Arg69 is the residue to notice first on this site. It sits on a helix of the target, an autophagy-related protein from flowering plants (Pentapetalae), and its positive charge faces a binder helix rich in acids. Around it lie a helical patch made of Gln61, Phe62, His64, Ile65 and Ser68, a strand region with Arg30, Tyr51, Leu52, Val53 and Pro54, and loop residues Tyr27, Lys48, Asp56, Met57 and His71. So the surface offers a greasy pocket, an exposed strand and several charges within reach of one small protein.

Target sequence: MGKSTAFKDTFTFEERCQESQDIIARYPDRLPVVVERYTKTDLPEMEKKKYLVPRDMSIGQFIHILSSRLHLSPGKALFIFVQNTLPQTSSLIESVYESFKDEDGFLYMCYSSEKTFGNMNGLSASC

The binder is a 63-residue minibinder. Its helix 1 lies over the greasy part of the site, a loop follows, and helix 2 brings the acids.

Starting design: NKKMKKMMKRMMLEQMLKSLKYILKLLKQFRAHATEEEKKETDKDIKEKEEKIKEVKKALAAQ

The predicted pose of the binder on its target:
């Protein structure tokens, strides 16, 4: 199997619910986000998957943070997918969270070097 | 043309500096009110960008 285990495979639903509730209670200006690597991308794996992202940070701003953490060259593309959609980079994390948060209270994101995420027409590709 | 190449290099360095300053601003925003663990990770990122800014400023001064 691959090197990295999905966040949902590492923690039970109950554990994830408790953690997201704790994060929101303790850090009211941040939102709990899980960022995972798309398995078919040539981008490197991040060391950590769980981020507490400021509510008023845009997707584009967060992409810059992730690009910096991955040490990507200037001009290397980084795309963020949420439930097989490519959110607008001008969208605030808060807006994306309210629209796409999981039942466990986390927002799940996938990163890739390409705009095409698996087979967009039929199946949700998981990370 | 040597004059054109020098001007293009200066423009490239100035754009690099602007980009580095922007990501540094975002990293500081991301660091604020973060967990102690995330602050440590982000401080490494910030130090890297500050060092690169110094390098670019040095290269600009040598132009």
């Amino acid at each position: 199997m691959g090197k990295s285990t999905a966040f949902k495979d590492t923690f039970t639903f109950e554990e994830r619910c408790q953690e997201s509730q704790d994060i929101i209670a303790r850090y009211p200006d941040r939102l709990p986000v899980v960022v995972e690597r798309y398995t078919k991308t040539d981008l490197p794996e991040m060391e950590k998957k769980k981020y507490l992202v400021p509510r008023d940070m845009s997707i584009g701003q967060f992409i810059h943070i992730l690009s910096s953490r991955l040490h990507l060259s200037p001009g290397k593309a980084l795309f963020i997918f949420v439930q097989n959609t490519l959110p607008q980079t001008s969208s605030l994390i808060e807006s994306v969270y309210e629209s796409f948060k999981d039942e466990d209270g986390f927002l799940y994101m996938c990163y890739s070097s390409e705009k095409t995420f698996g087979n967009m027409n039929g199946l949700s590709a998981s990370c | 043309n040597k004059k054109m190449k020098k001007m293009m290099k200066r423009m490239m360095l100035e754009q690099m500096l602007k980009s580095l300053k922007y990501i540094l601003k975002l990293l500081k925003q991301f660091r604020a009110h973060a967990t102690e663990e995330e602050k440590k990770e982000t401080d490494k990122d910030i130090k890297e960008k500050e060092e690169k800014i110094k390098e670019v400023k040095k290269a600009l001064a040598a132009q």

In the starting model, the binder's Phe30 goes deepest, touching the target's Val53, Pro54, Met57, Phe62 and Ile65. The backbones of the binder's Phe30 and Ala32 each hydrogen-bond to the target's Arg30. On helix 2, the binder's Glu38 and Asp45 form salt bridges with the target's Arg69, Thr42 hydrogen-bonds to the same arginine, and Glu41 pairs with the target's Lys48. Structures and binding outcomes alike are computed here, and none of them has been measured.

The first step is the mutation Ile23→Val, in the middle of helix 1. Seemingly, the variant's predicted affinity for the target is higher than that of the starting design, by a plain margin. Ile23 touches the target's His64, Ile65 and Ser68, while Val23 keeps only His64. Elsewhere, the binder's Asp45 now also lies against Arg69, but Gln29 loses Met57 and Lys49 loses its hydrogen bond to Ser68. On balance the contacts don't explain the gain. Ile23→Val is carried forward as the running best.

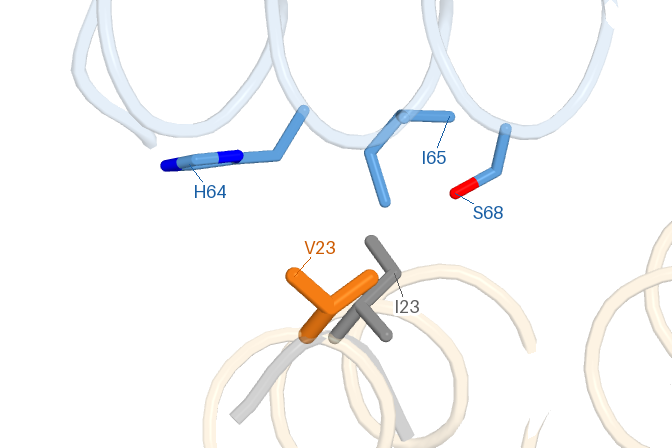
Ile23→Val on helix 1, old side chain gray and new one orange, with the target's His64, Ile65 and Ser68 in blue. Here and below, any dashes link polar atoms that lie close in one sampled model; the description keeps to bonds found in a majority of the models.

Next comes Ala32→Trp, in the loop after helix 1. Scored against the running best, its predicted binding is judged equivalent. Ala32 meets the target through its backbone, which hydrogen-bonds to Arg30, and Trp32 makes the same bond. The large aromatic side chain adds no contact of its own, which probably accounts for the flat result. The running best stays as it is, with Ala32.

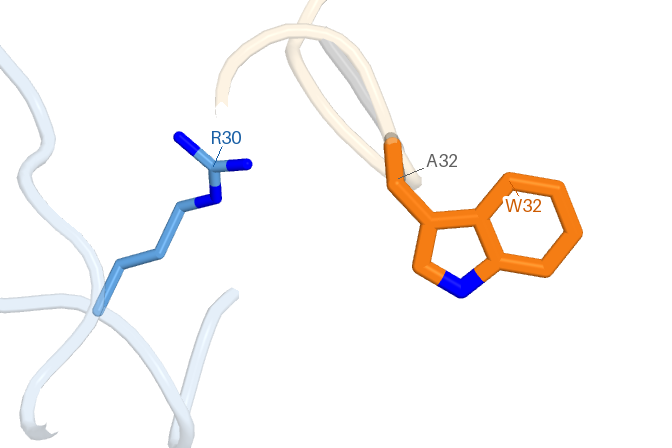
Ala32→Trp in the loop, with the target's Arg30.

The mutation in this step is Leu26→Ser, on the face of helix 1 that looks at the target's helix. Applied to the running best, it is predicted to be binding-neutral. Leu26 rests on the target's Gln61 and His64, and the smaller, polar Ser26 keeps only Gln61. Meanwhile the neighboring Gln29 picks up hydrogen bonds to the target's Asp56 and Gln61 and a contact with Met57. These new contacts may make up for the lost leucine surface. The running best keeps Leu26.

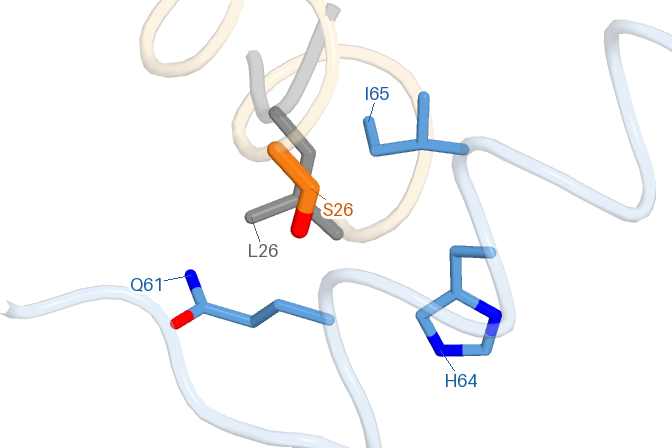
Leu26→Ser on helix 1, with the target's Gln61, His64 and Ile65.

The same position is then changed to alanine, Leu26→Ala. The variant is thought to leave this binder far less able to bind the target, according to the prediction. Ala26 also touches Gln61 and loses His64, and Gln29 gains the same three contacts as with serine. What differs is on helix 2, where the binder's Asp45 no longer lies against Arg69 and Glu48 loses its hydrogen bond to His71. Those losses go with the worse outcome, but the contacts don't show why alanine brings them and serine does not. Leu26 stays in the running best.

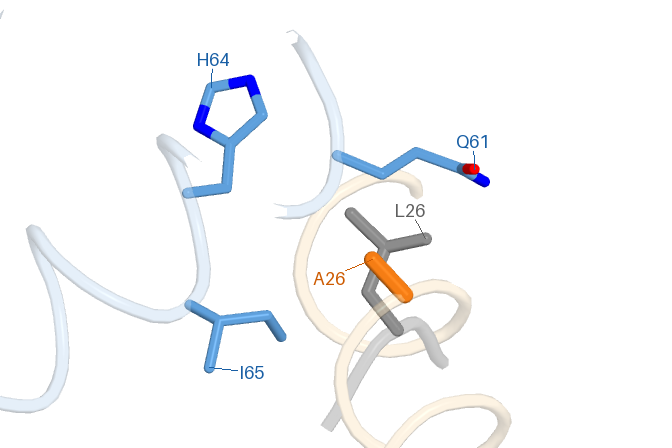
Leu26→Ala on helix 1, with the target's Gln61, His64 and Ile65.

Leu27→Val changes the next residue along helix 1. With it, the predicted association of this binder with the target seems to deteriorate greatly. Leu27 sits on the target's Ile65, and Val27 still does. Phe30 even gains Val53, and Lys49 gains a hydrogen bond to Ser68. The contact list therefore gives no clear cause. Valine is smaller than leucine, so it may fill the space beside Ile65 less well. The running best is unchanged.

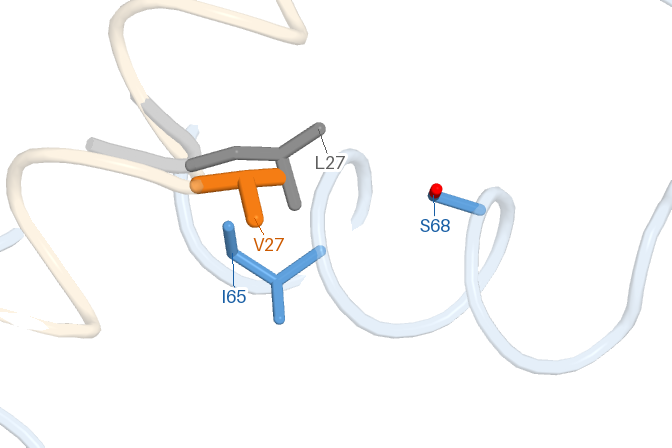
Leu27→Val on helix 1, with the target's Ile65 and Ser68.

Arg31→Pro falls at the end of helix 1, between the two residues whose backbones bond to the target's Arg30. In simulations of the complex, the variant binds far less favorably than the running best. Arg31 itself does little at the interface, only grazing the target's Arg30, and Pro31 can't be placed with confidence in the model. Proline has no backbone N–H and fits poorly inside helices, so the likely harm is to the local backbone rather than to a side-chain contact. Arg31 remains.

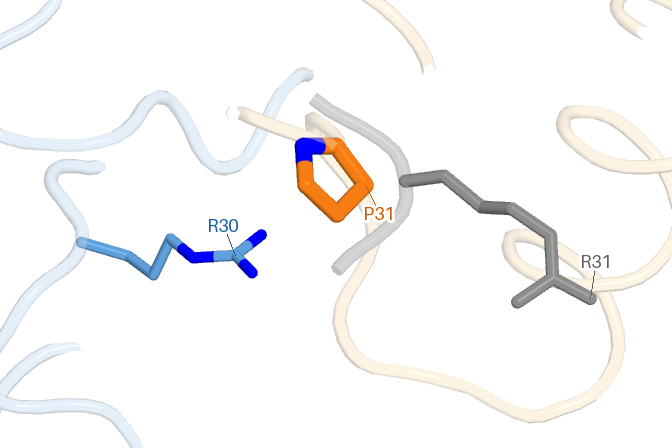
Arg31→Pro at the end of helix 1, with the target's Arg30.

Tyr22→Leu is a mutation on helix 1, one residue before Val23. Seemingly, the variant's predicted affinity for the target is much lower than that of the running best. Tyr22 lies against the target's His64, whereas Leu22 only just reaches it. The binder's Glu41 also ends up near the target's Glu47, a pairing of like charges. Losing an aromatic partner for His64 is a plausible reason for the drop. The running best keeps Tyr22.

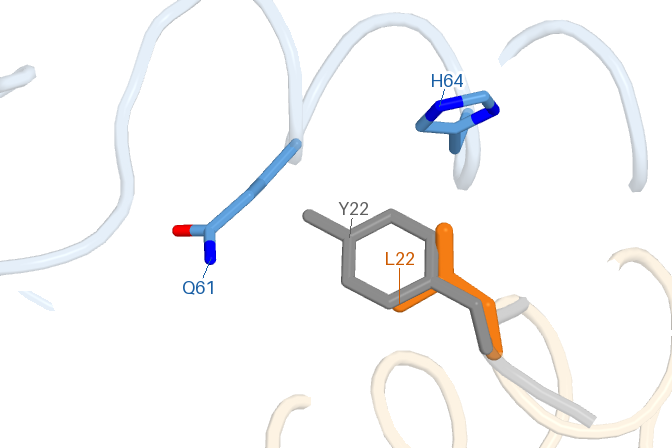
Tyr22→Leu on helix 1, with the target's Gln61 and His64.

Ala34→Tyr puts a large side chain in the loop. Scored against the running best, its predicted binding is judged far worse. Ala34 merely brushes the target's Arg30, while Tyr34 lies firmly against it, and Leu26 and Lys49 gain contacts with Ile65 and Ser68. Against that, Asp45 loses its packing on Arg69 and Glu48 its hydrogen bond to His71. Perhaps the bulk of tyrosine shifts the binder enough to cost more than it brings. Ala34 stays.

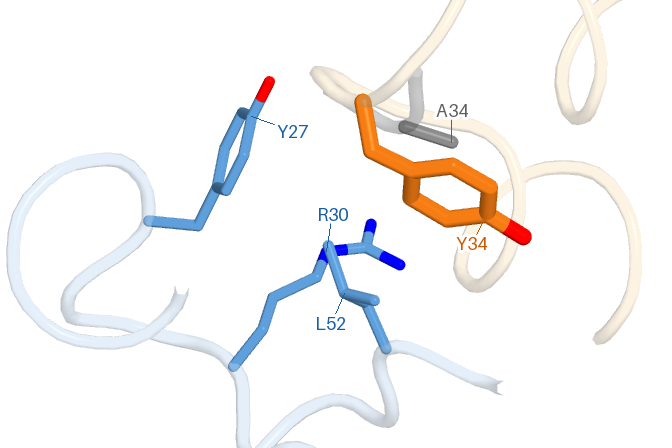
Ala34→Tyr in the loop, with the target's Tyr27, Arg30 and Leu52.

With Phe30→Val, the step moves to the greasy pocket. Applied to the running best, the mutation is predicted to disfavor binding strongly. Phe30 touches the target's Pro54, Met57, Phe62 and Ile65, and its backbone hydrogen-bonds to Arg30. Val30 has no reliable position in the model, so none of these contacts can be counted on. A side chain this much smaller probably leaves the pocket underfilled. Phe30 is kept.

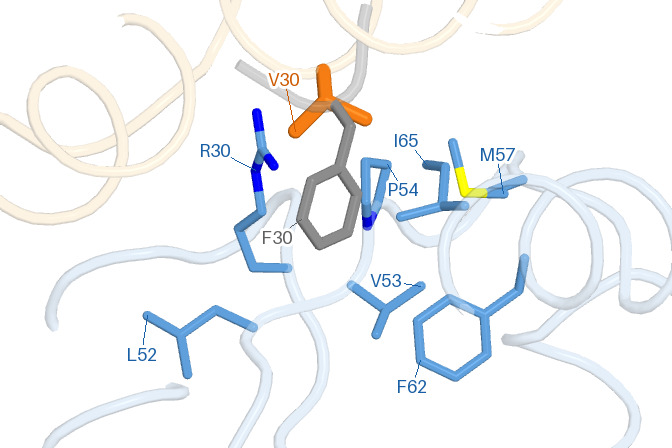
Phe30→Val on helix 1, with the target's Arg30, Leu52, Val53, Pro54, Met57, Phe62 and Ile65.

Gln29→Lys changes the residue just before that phenylalanine. The variant is thought to leave this binder better able to bind the target, a plain predicted gain. In the running best, Gln29 only skims the target's Arg30. Lys29 instead forms a salt bridge with the target's Asp56 and lies against Met57. Opposite charges meeting at Asp56 are the likely reason. Gln29→Lys joins Ile23→Val in the running best.

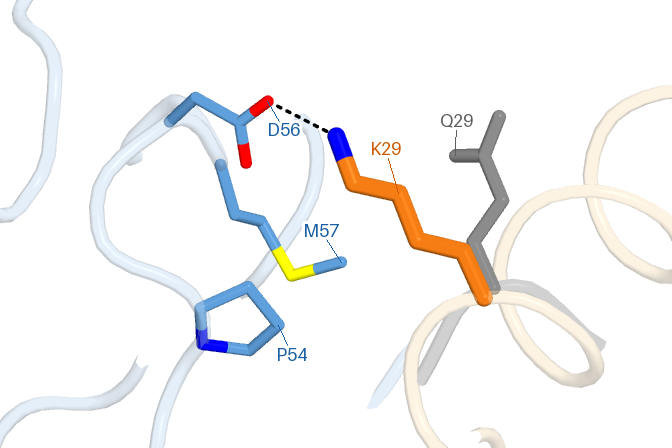
Gln29→Lys on helix 1, with the target's Pro54, Asp56 and Met57.

Ala34→Ser returns to the loop. With this mutation, the predicted association of the binder with the target seems to hold. Ala34 has only a marginal contact with the target's Arg30, and Ser34 has equally marginal ones with Arg30 and Tyr27. Serine is nearly as small as alanine, so it probably disturbs little, unlike the tyrosine tried here before. The running best keeps Ala34.

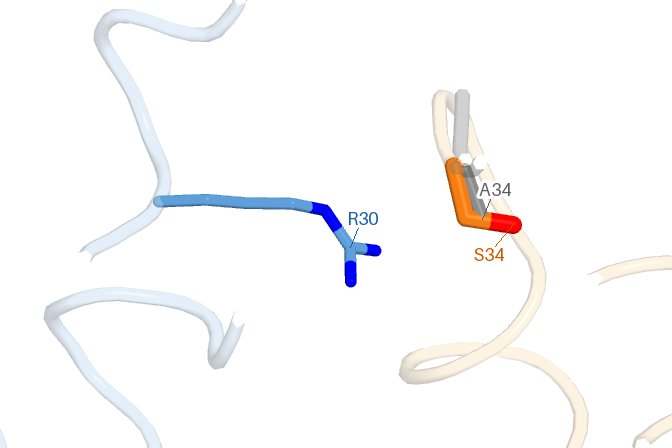
Ala34→Ser in the loop, with the target's Arg30.

Asp45→Glu is on helix 2, facing Arg69. In simulations of the complex, the variant binds far less favorably than the running best. Yet Glu45 keeps both the salt bridge and the packing on Arg69. Lys29 gains a hydrogen bond to the backbone of Asp56, Glu41 pairs with Lys48, and Lys49 bonds to Ser68, while Glu48 loses His71. The contacts don't account for so large a drop. The longer side chain may simply fit less well here. Asp45 stays.

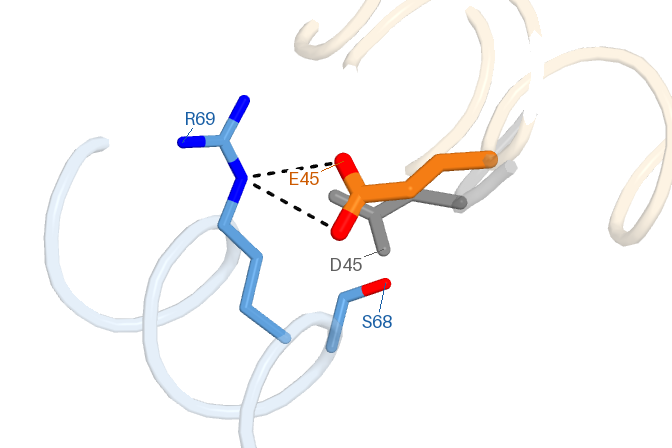
Asp45→Glu on helix 2, with the target's Ser68 and Arg69.

Phe30→Leu tests the pocket with another greasy residue. Seemingly, the variant's predicted affinity for the target is much lower than that of the running best. Phe30 now touches Tyr51, Val53, Pro54, Met57, Phe62 and Ile65, but Leu30 reaches only Ile65, though its backbone bond to Arg30 survives. Several contacts shift elsewhere, including the loss of Glu38's salt bridge with Arg69. As with valine, the smaller, non-aromatic side chain probably fills too little of the pocket. The running best is unchanged.

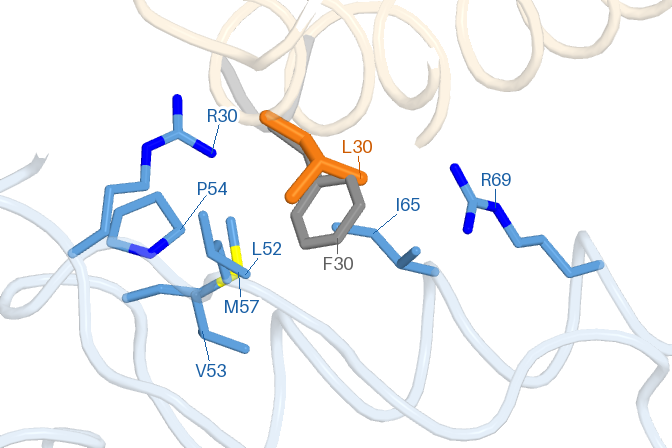
Phe30→Leu on helix 1, with the target's Arg30, Leu52, Val53, Pro54, Met57, Ile65 and Arg69.

Asp45→Met replaces the acid with a long, uncharged side chain. Scored against the running best, its predicted binding is judged far worse. Met45 lies against the target's Ser68 and Arg69, but the salt bridge is gone. Glu41 now pairs with Arg69, while Glu38 and Thr42 lose their own bonds to it. The missing negative charge beside Arg69 is a likely part of the cost. Asp45 is kept.

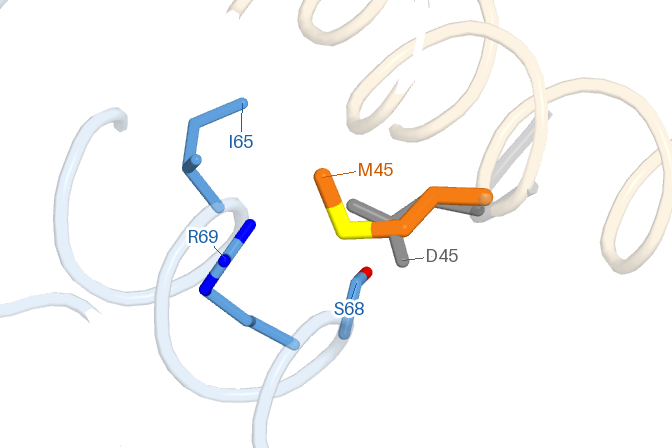
Asp45→Met on helix 2, with the target's Ile65, Ser68 and Arg69.

Lys47→Ala is also on helix 2. Applied to the running best, it is predicted to be binding-neutral. Neither Lys47 nor Ala47 has a lasting contact with the target, so removing the charge and length of lysine probably matters little to the interface. The running best keeps Lys47.

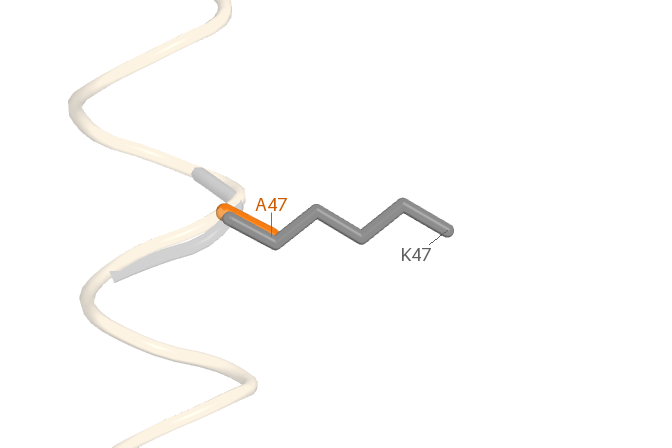
Lys47→Ala on helix 2, where no target residue is close enough to be drawn.

Asp45→His puts an aromatic ring opposite Arg69. The variant is thought to leave this binder far less able to bind the target, again as a prediction. His45 still lies against Arg69, but the salt bridge that Asp45 makes is lost. Histidine can't supply the negative charge, which fits the drop. The running best stands.

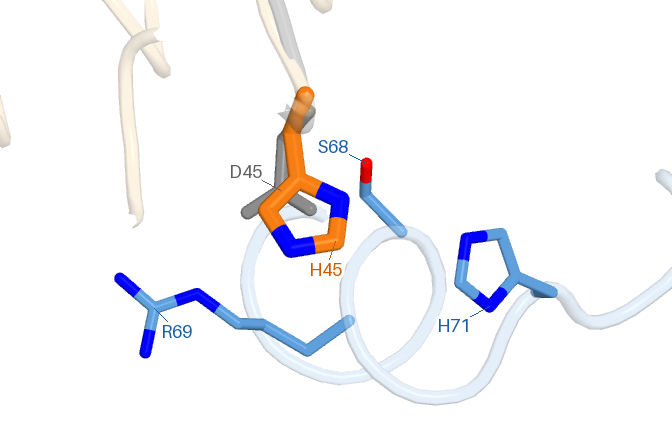
Asp45→His on helix 2, with the target's Ser68, Arg69 and His71.

The overall best is therefore the starting design with Ile23→Val and Gln29→Lys, and it is predicted to bind far better than the start.

Final design: NKKMKKMMKRMMLEQMLKSLKYVLKLLKKFRAHATEEEKKETDKDIKEKEEKIKEVKKALAAQ

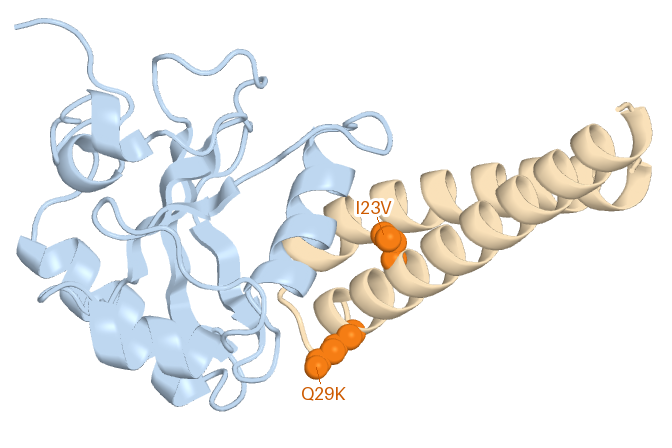
The whole final complex, target pale blue and binder pale orange, with the side chains that differ from the start, Val23 and Lys29, as orange spheres.

What the predictions favor for this target is, first, a phenylalanine at binder position 30. It fills the pocket lined by Tyr51, Val53, Pro54, Met57, Phe62 and Ile65, and neither valine nor leucine replaces it. Beside it, leucine at 27 is preferred over valine against Ile65, and tyrosine at 22 over leucine near His64, although the final model no longer lists a Tyr22 contact. Valine does better than isoleucine at 23, for reasons the contacts leave open. Position 26 is harder to read: serine matches leucine, but alanine is far worse.

Charge matters at both ends of the site. A lysine at 29 suits Asp56, and an aspartate at 45 suits Arg69. Being acidic is not enough at 45, since glutamate keeps the salt bridge and still falls far behind. In the final model, Glu38 and Thr42 also bind Arg69, and Glu48 binds His71. These three were never varied, so their worth is inferred from contacts alone.

The things to avoid are a proline at 31, where the backbone on either side bonds to Arg30, and a bulky tyrosine at 34, where alanine and serine do equally well. Position 32 works through its backbone and tolerates even tryptophan, and position 47 appears free to change, at least to alanine.